Engineer: The target is a LAGLIDADG homing endonuclease domain-containing protein from the Microgenomates group: MNLKKRSQQIHSTPLSGGREKPNRLSDDYIVGLTDGEGCFYVATRVPNRTHKSRVEMHFFIKLREDELPLLKKVQKFFDCGGVYYQKEYRANQKNCYRFGVTAQKDLHEKIIPFFDKNQLHSKKLKNYLLFRRIALMVKNGEHKSNEGYKKIRQLKSQMNRGSLDAGKPLV

The starting design is an 81-residue minibinder: MDKELREVFEGMFALLESEGRTEEEVYRHMDEAERLEAKFNRMLKKNPKEYAGDWWTIPELVDRLSDKWYDELEEIARRAQ

A model of the two together, with the target as the first chain:
């Protein structure tokens, strides 16, 4: 997966200049929004004959497309990540925007410190703690060994796999 | 959804529904997924405004395929013992 290309960065134009107050989100608001709509996602790629195993980690919040202004405020709050448009082809599903953070530097410097200090209140806390543990293993290069990769997959299997958006397209 | 994008998604879902019974079959499925992903990446590069909204689903499909292939390779190895 190549989220680092940021092919949709044109959608992440900052909100208009000047002061961001009083519309700046509070810490508690971000926690509540994440409890309701946030996802701590781990993607793994099994090695093949030409490519080594990979572990990719994402924090994202996906909302209906009419909530683009809110996602821009979330991007400003964390001071990282992008806001990306996402088409939907499944029946009765609406197009969305996604605020997403994929860079390991941003996860370790901005996302993890925030949620360590501002604890989630829902069942997503378990997913966050597993995500956090995997992020530390990746930072230490543990994913590069067969043993470490297998352990990461064991931790991933304990995570609640939220609904993935990739359903079969309808005619 | 245009014809080219539909072919990519349908190819990916066909792989999700397939069964790899030998290592060689699983590696062939991996090669096909790589071909489909490369095709999408070329489409995205050529017409980024048209396909920017589809970028997130392809990696999620690949993640599902990777989970499937890992399980298949483990089962193949187990049966060979």
């Amino acid at each position: 997966m190549n989220l680092k290309k940021r092919s949709q960065q044109i959608h992440s134009t900052p909100l208009s200049g000047g002061r961001e107050k009083p519309n700046r989100l509070s810490d508690d608001y971000i926690v509540g929004l994440t409890d309701g709509e946030g996802c701590f996602y781990v993607a793994t790629r099994v090695p093949n004959r030409t490519h080594k195993s990979r572990v990719e980690m994402h924090f994202f919040i996906k909302l209906r497309e009419d909530e683009l202004p809110l996602l821009k405020k979330v991007q400003k709050f964390f001071d990282c990540g992008g806001v990306y448009y996402q088409k939907e082809y499944r029946a009765n599903q609406k197009n969305c925007y996604r605020f997403g953070v994929t860079a390991q530097k941003d996860l370790h410097e901005k996302i993890i410190p925030f949620f360590d200090k501002n604890q989630l209140h829902s069942k997503k806390l378990k997913n966050y703690l597993l995500f956090r543990r995997i992020a530390l293993m990746v930072k230490n290069g543990e994913h590069k060994s067969n043993e470490g990769y297998k352990k990461i997959r064991q931790l991933k299997s304990q995570m609640n796999r939220g609904s993935l958006d990739a359903g079969k397209p309808l005619v | 959804m245009d014809k080219e994008l539909r072919e990519v998604f349908e190819g990916m879902f066909a792989l999700l529904e397939s069964e790899g019974r030998t290592e060689e079959e699983v590696y062939r499925h991996m090669d096909e997924a790589e071909r489909l992903e490369a095709k999408f990446n070329r489409m995205l590069k050529k017409n980024p405004k048209e396909y920017a909204g589809d970028w997130w689903t392809i990696p999620e499909l690949v993640d599902r395929l990777s989970d499937k292939w890992y399980d298949e390779l483990e089962e193949i190895a187990r049966r060979a013992q």

How does it sit?

Analyst: Every structure and binding outcome here is computed, not measured. The binder's third helix lies across the target's strands, reaching target Arg153 and Lys156. Its first helix meets target Tyr89 and the C-terminal loop, and its second meets the loop around target Val46.

Engineer: Binder Glu60 forms a salt bridge with target Arg98 but sits near acidic Asp165. Does p.Glu60Gln compromise recognition?

Analyst: No, predicted recognition is unaffected. Glutamine rests against target Tyr41 and keeps a hydrogen bond to Asp165's backbone. Losing attraction and repulsion together may balance out.

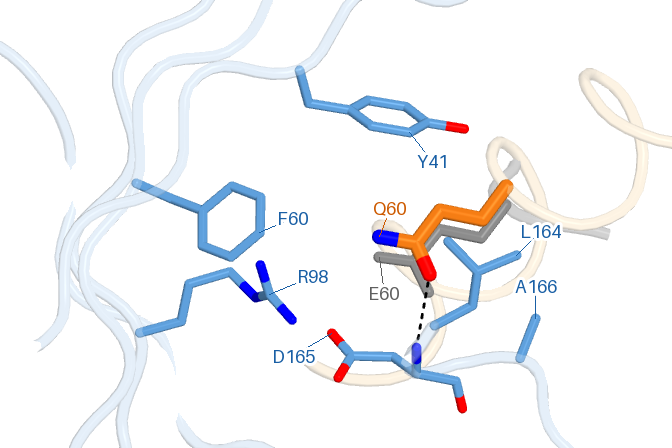
Close-up of p.Glu60Gln near Arg98 and Asp165, with the old side chain gray, the new one orange and target residues blue. The close-ups each come from a single predicted structure, whose polar contacts are dashed; only those that persist from model to model count as bonds in the text.

Engineer: Binder Met1 touches target Tyr89 and Pro169. Would p.Met1Tyr improve on the template, our best design so far?

Analyst: No, a predicted setback. Tyrosine keeps only Tyr89; a rigid ring may fit less well than flexible methionine.

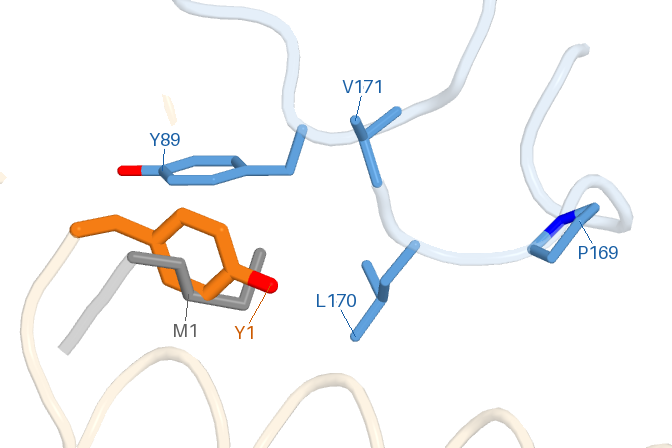
p.Met1Tyr beside target Tyr89 and Pro169.

Engineer: Predict how p.Met1Trp+p.Leu44Ser shifts affinity. Binder Leu44 has no lasting target contact.

Analyst: Sharply downward in the prediction. Tryptophan also loses Pro169, and the binder's bonds to target Lys87 disappear. Ser44 remains off the interface but might weaken the binder's fold, so either substitution could be responsible.

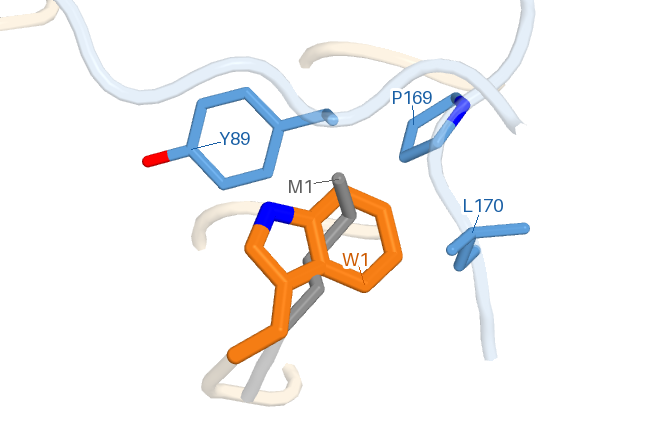
p.Met1Trp with target Tyr89 and Pro169.

Engineer: Binder Glu34 hydrogen-bonds to target His51. Does p.Glu34Asp+p.Glu60Gln compromise recognition?

Analyst: No, it is modelled as unchanged. Asp34 bonds to target Asn48 and His51, and Gln60 to Asp165, perhaps offsetting lost bonds to Arg98 and Lys87.

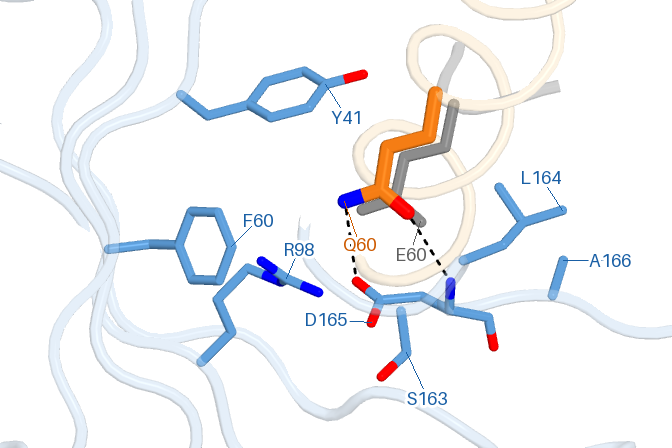
p.Glu60Gln among target Tyr41, Arg98 and Asp165.

Engineer: Binder Phe13 covers target Ala166 through Pro169, while Pro59 makes no stable contact. Would p.Phe13Asn+p.Pro59Phe be an upgrade?

Analyst: Yes, a predicted improvement, and the new template. Asn13 only grazes the target, but Phe59 settles against target Tyr41, Ala43, Glu56 and His58. Covering those strands may help, as may removing a helix-straining proline, though this step cannot separate the substitutions.

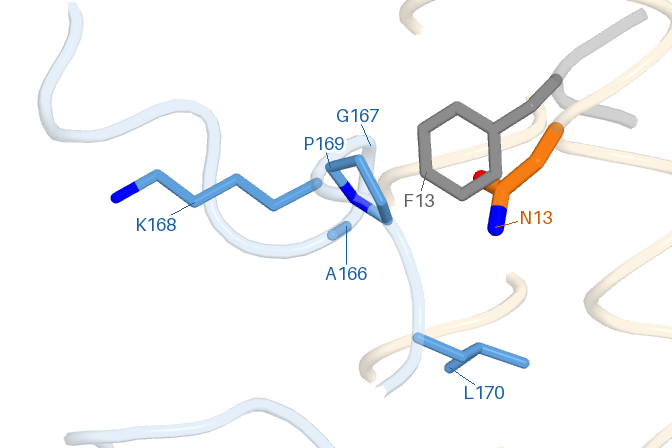
p.Phe13Asn by the target loop from Ala166 to Leu170.

Engineer: Binder Glu23 sits clear of the target. Which way does p.Glu23Ile move affinity?

Analyst: Neither; affinity is likely unchanged. Isoleucine stays off the interface too.

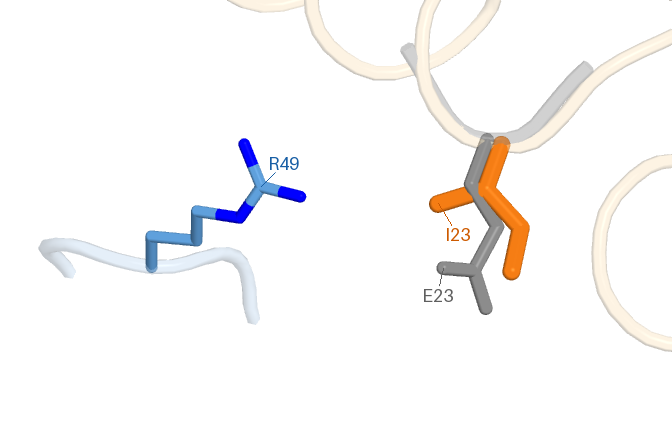
p.Glu23Ile, shown with target Arg49.

Engineer: Binder Asp54 hydrogen-bonds to target Tyr89, and Trp56 spreads across target His58, Phe60, Arg98 and their neighbors. Does p.Asp54Met+p.Trp56Glu compromise recognition?

Analyst: Yes, predicted recognition suffers. Met54 touches Tyr89 without the bond, and Glu56 retains only Arg98. Its new salt bridge probably cannot replace a broad aromatic surface, although either substitution may contribute.

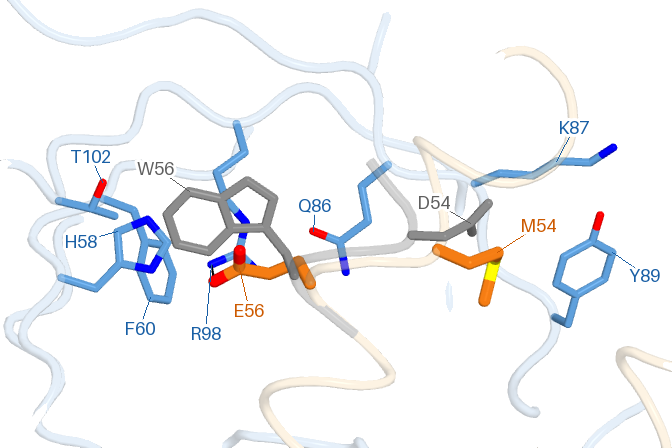
p.Asp54Met+p.Trp56Glu facing target His58, Phe60, Tyr89 and Arg98.

Engineer: Binder Ala52 leans on target Tyr84. Would p.Ala52Val beat the template?

Analyst: No, a lateral change in the prediction. Valine meets the same ring, apparently gaining little from its bulk.

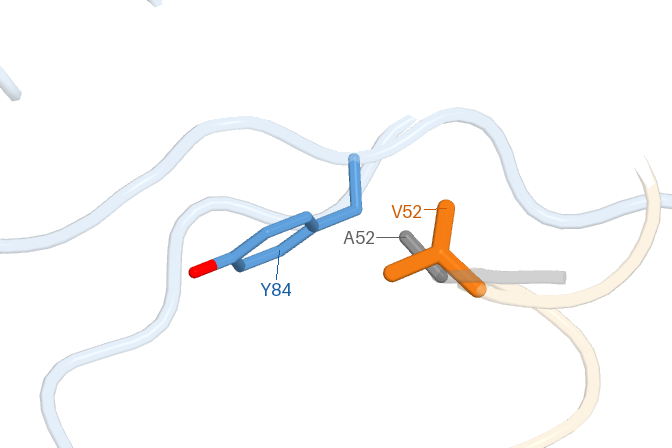
p.Ala52Val next to target Tyr84.

Engineer: Binder Phe59 covers the patch around target Tyr41. Where does p.Phe59Lys send affinity?

Analyst: Likely nowhere, so phenylalanine stays. Lysine trades the packing for a salt bridge with target Glu56, despite nearby Arg45. The position seems to accept more than one chemistry.

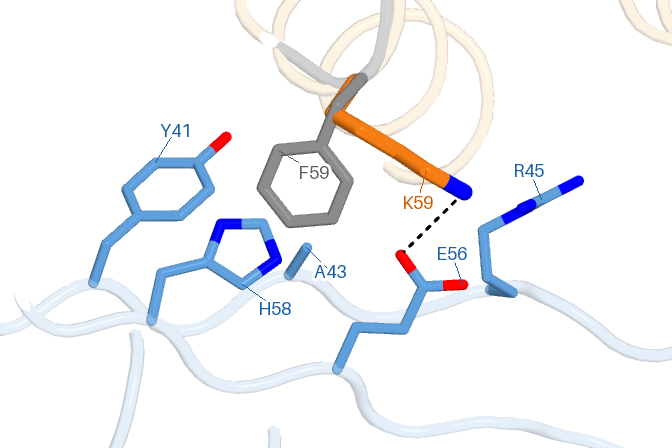
p.Phe59Lys with target Tyr41, Arg45 and Glu56.

Engineer: Binder Asn13 brushes target Ala166 and Leu170. Does reverting it, p.Asn13Phe, compromise recognition?

Analyst: No, predicted recognition holds, with phenylalanine against both residues. That points to replacing Pro59 as the source of the earlier gain.

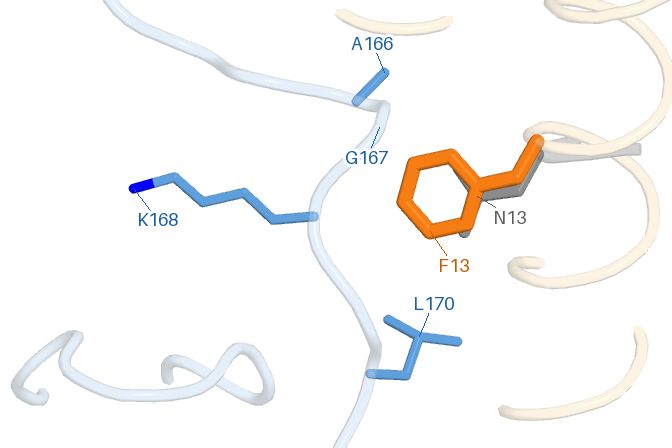
p.Asn13Phe near target Ala166 and Leu170.

Engineer: Binder Glu10 skims target Leu170, Glu37 pairs with target Arg45, and Leu61 touches target Ala166. Would p.Glu10Gln+p.Glu37Ile+p.Leu61Ala improve our hit?

Analyst: No, it is predicted to be level. Gln10 loses contact, Ile37 gives up the salt bridge, and Ala61 meets Leu170. New first-helix contacts with target Leu170 and Val171 may compensate.

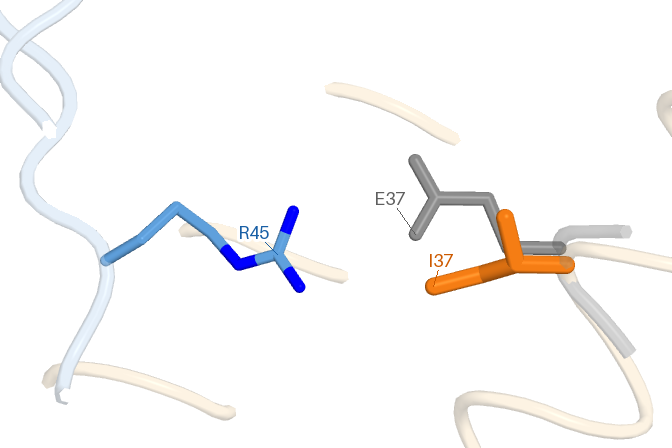
p.Glu37Ile opposite target Arg45.

Engineer: Predict the direction for p.Asn13Asp+p.Arg28Glu+p.Asp67Ser. Binder Asn13 makes glancing contacts, Arg28 none, and Asp67 pairs with target Arg153, Lys156 and Arg161.

Analyst: Neither; affinity likely holds. Ser67 loses those salt bridges and Glu28 stays away. Asp13 bonds to target Tyr89 and Arg90, and binder Asp54 to target Lys87, possibly making up the difference.

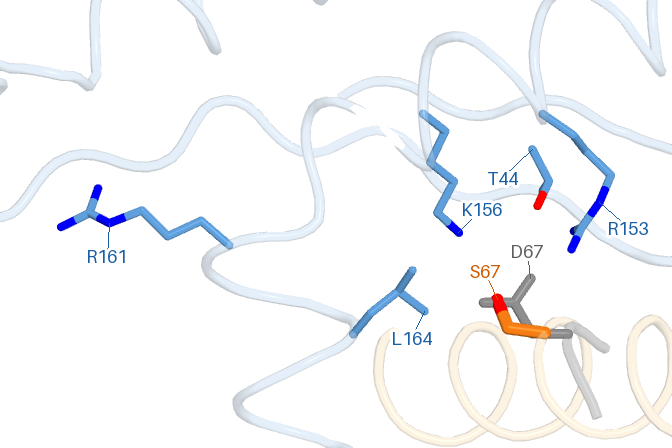
p.Asp67Ser beside target Arg153, Lys156 and Arg161.

Engineer: Binder Glu37 and Glu60 pair with target Arg45 and Arg98, respectively. Does p.Glu37Gln+p.Glu60Asp compromise recognition?

Analyst: Yes, severely, by prediction. Both salt bridges vanish: Gln37 hardly reaches Arg45, and the shorter Asp60 turns to target Tyr41 and Ala166. Each bridge is dispensable in earlier variants, so losing both may be the problem, or aspartate may fit poorly.

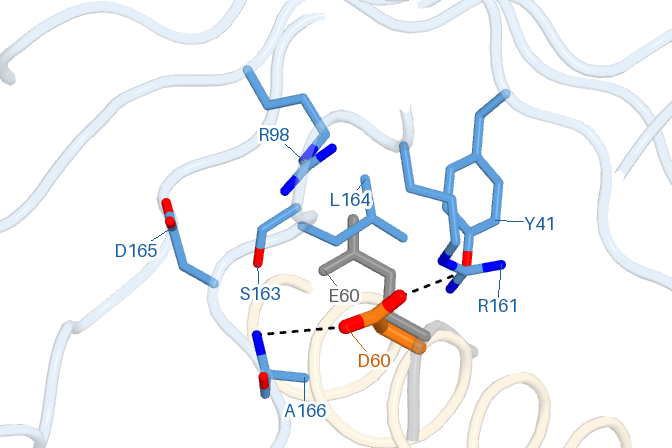
p.Glu60Asp with target Tyr41, Arg98 and Ala166.

Engineer: Binder Tyr70 nestles against target Val46, Tyr149 and Arg153. Would p.Tyr70Phe make a better hit?

Analyst: Yes, a predicted improvement that becomes the template. The ring keeps the same partners, and backbone bonds to target Lys87 return elsewhere. Perhaps the hydroxyl is costly to bury; the local contacts don't explain the gain.

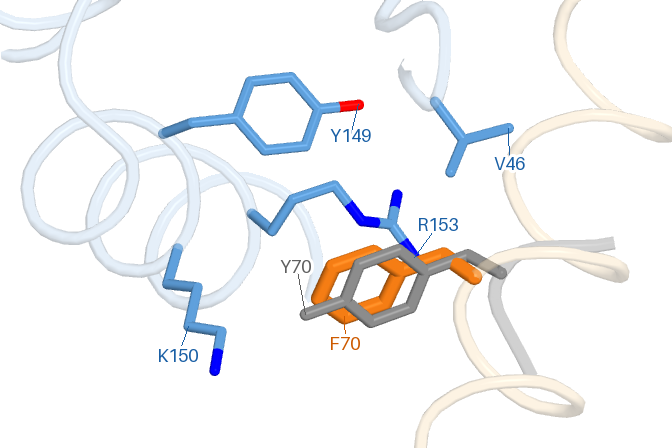
p.Tyr70Phe among target Val46, Tyr149 and Arg153.

Engineer: Binder Met1 touches target Tyr89, Tyr27 touches target Asn48, and Arg64 grazes the target around Ala166. How does p.Met1Trp+p.Tyr27Asp+p.Arg64His shift affinity?

Analyst: Downward; affinity likely drops. Trp1 adds target Leu170 and Val171, and His64 meets Ala166 and Gly167, but Asp27 loses contact and the Lys87 bonds go. No substitution is isolated, though every variant with a ring at position 1 fares worse.

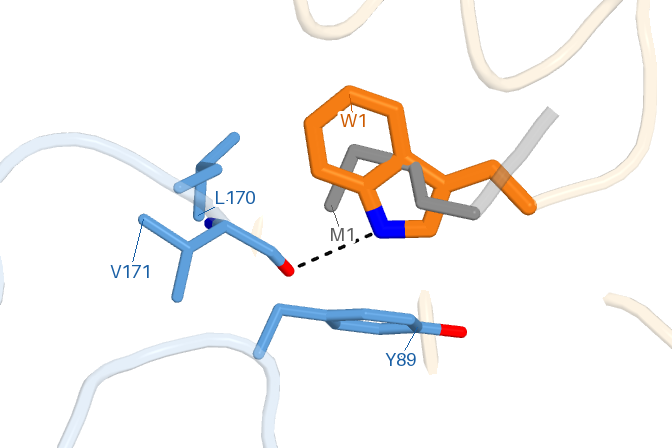
p.Met1Trp against target Tyr89, Leu170 and Val171.

Engineer: Binder Phe70 contacts target Val46, Tyr149 and Arg153. Does p.Phe70Leu compromise recognition?

Analyst: Yes, predicted recognition is compromised. Leucine loses Tyr149, and backbone bonds to target Lys87 disappear. This site probably needs a ring's reach as well as hydrophobicity.

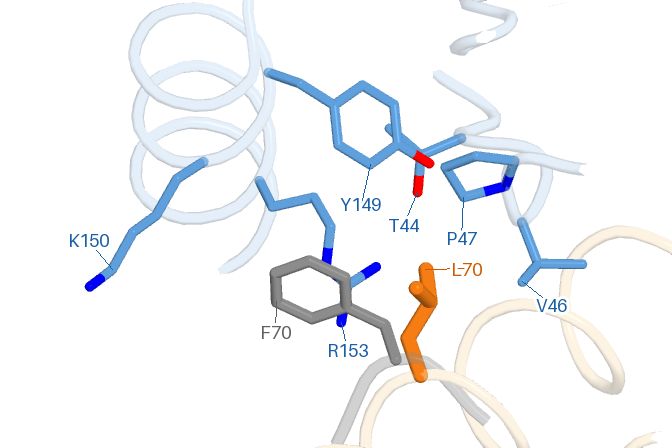
p.Phe70Leu near target Val46, Tyr149 and Arg153.

Engineer: Binder Met30 touches target Val46 and Asn48, Glu50 has a backbone bond with target Lys87, and Thr57 brushes target Gln86 and Lys87. Would p.Met30Ile+p.Glu50Lys+p.Thr57Asn improve on the template?

Analyst: Yes, a predicted improvement, carried forward. Ile30 keeps Val46, Lys50 keeps the backbone bond, and Asn57 hydrogen-bonds to Lys87's backbone. Binder Phe70 also gains target Thr44, Arg45 and Pro47. Both ends of the third helix may sit more snugly, but the credit belongs to the set.

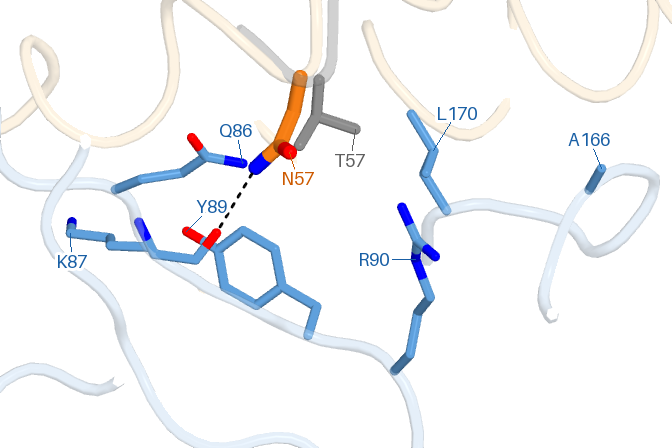
p.Thr57Asn beside target Gln86 and Lys87.

Engineer: Binder Glu37 still pairs with target Arg45, and Phe59 covers target Tyr41, Ala43, Glu56 and His58. Predict the direction for p.Glu37Lys+p.Phe59Leu.

Analyst: Downward; affinity likely drops steeply. Lys37 faces positively charged target Arg45 and Arg54, while Leu59 retains only Tyr41 and His58. Repulsion is a plausible cause, though reduced packing may contribute.

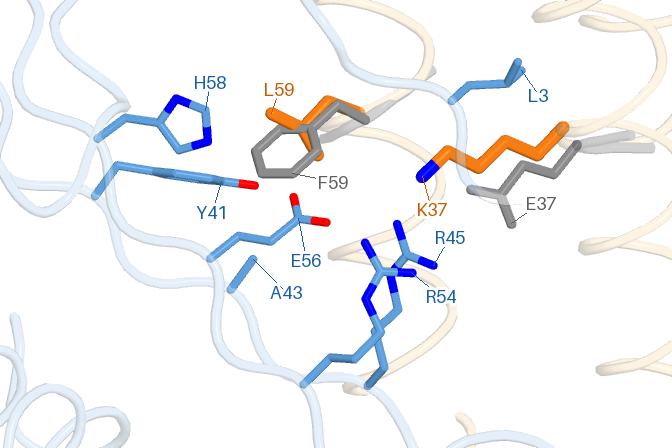
p.Glu37Lys+p.Phe59Leu with target Tyr41, Arg45, Arg54 and His58.

Engineer: Which design comes out best?

Analyst: The one carrying p.Phe13Asn+p.Met30Ile+p.Glu50Lys+p.Thr57Asn+p.Pro59Phe+p.Tyr70Phe, predicted to be far better than the start, with a confidently modelled interface: MDKELREVFEGMNALLESEGRTEEEVYRHIDEAERLEAKFNRMLKKNPKKYAGDWWNIFELVDRLSDKWFDELEEIARRAQ

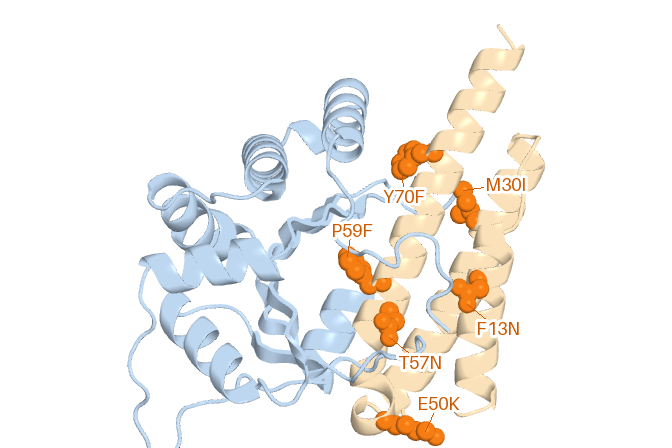
The final complex, with the target pale blue, the binder pale orange and side chains differing from the start as orange spheres.

Engineer: What does this target want from a binder?

Analyst: The predictions favor an interface carried by the binder's third helix. They favor phenylalanine over tyrosine or leucine at 70, phenylalanine or lysine over proline at 59, and probably tryptophan at 56 across the target's strands.

In the best design, binder positions 50, 53, 54 and 57 bond to target Lys87, while Asp63 and Asp67 face the basic patch around target Lys156. Asp63 is never varied, and Asp67's loss is tolerated alongside other substitutions. Positions 13, 23 and 52 look permissive.

The predictions argue against aromatic rings at position 1 and, less certainly because they come from combined substitutions, against lysine at 37 or giving up the salt bridges at 37 and 60 together.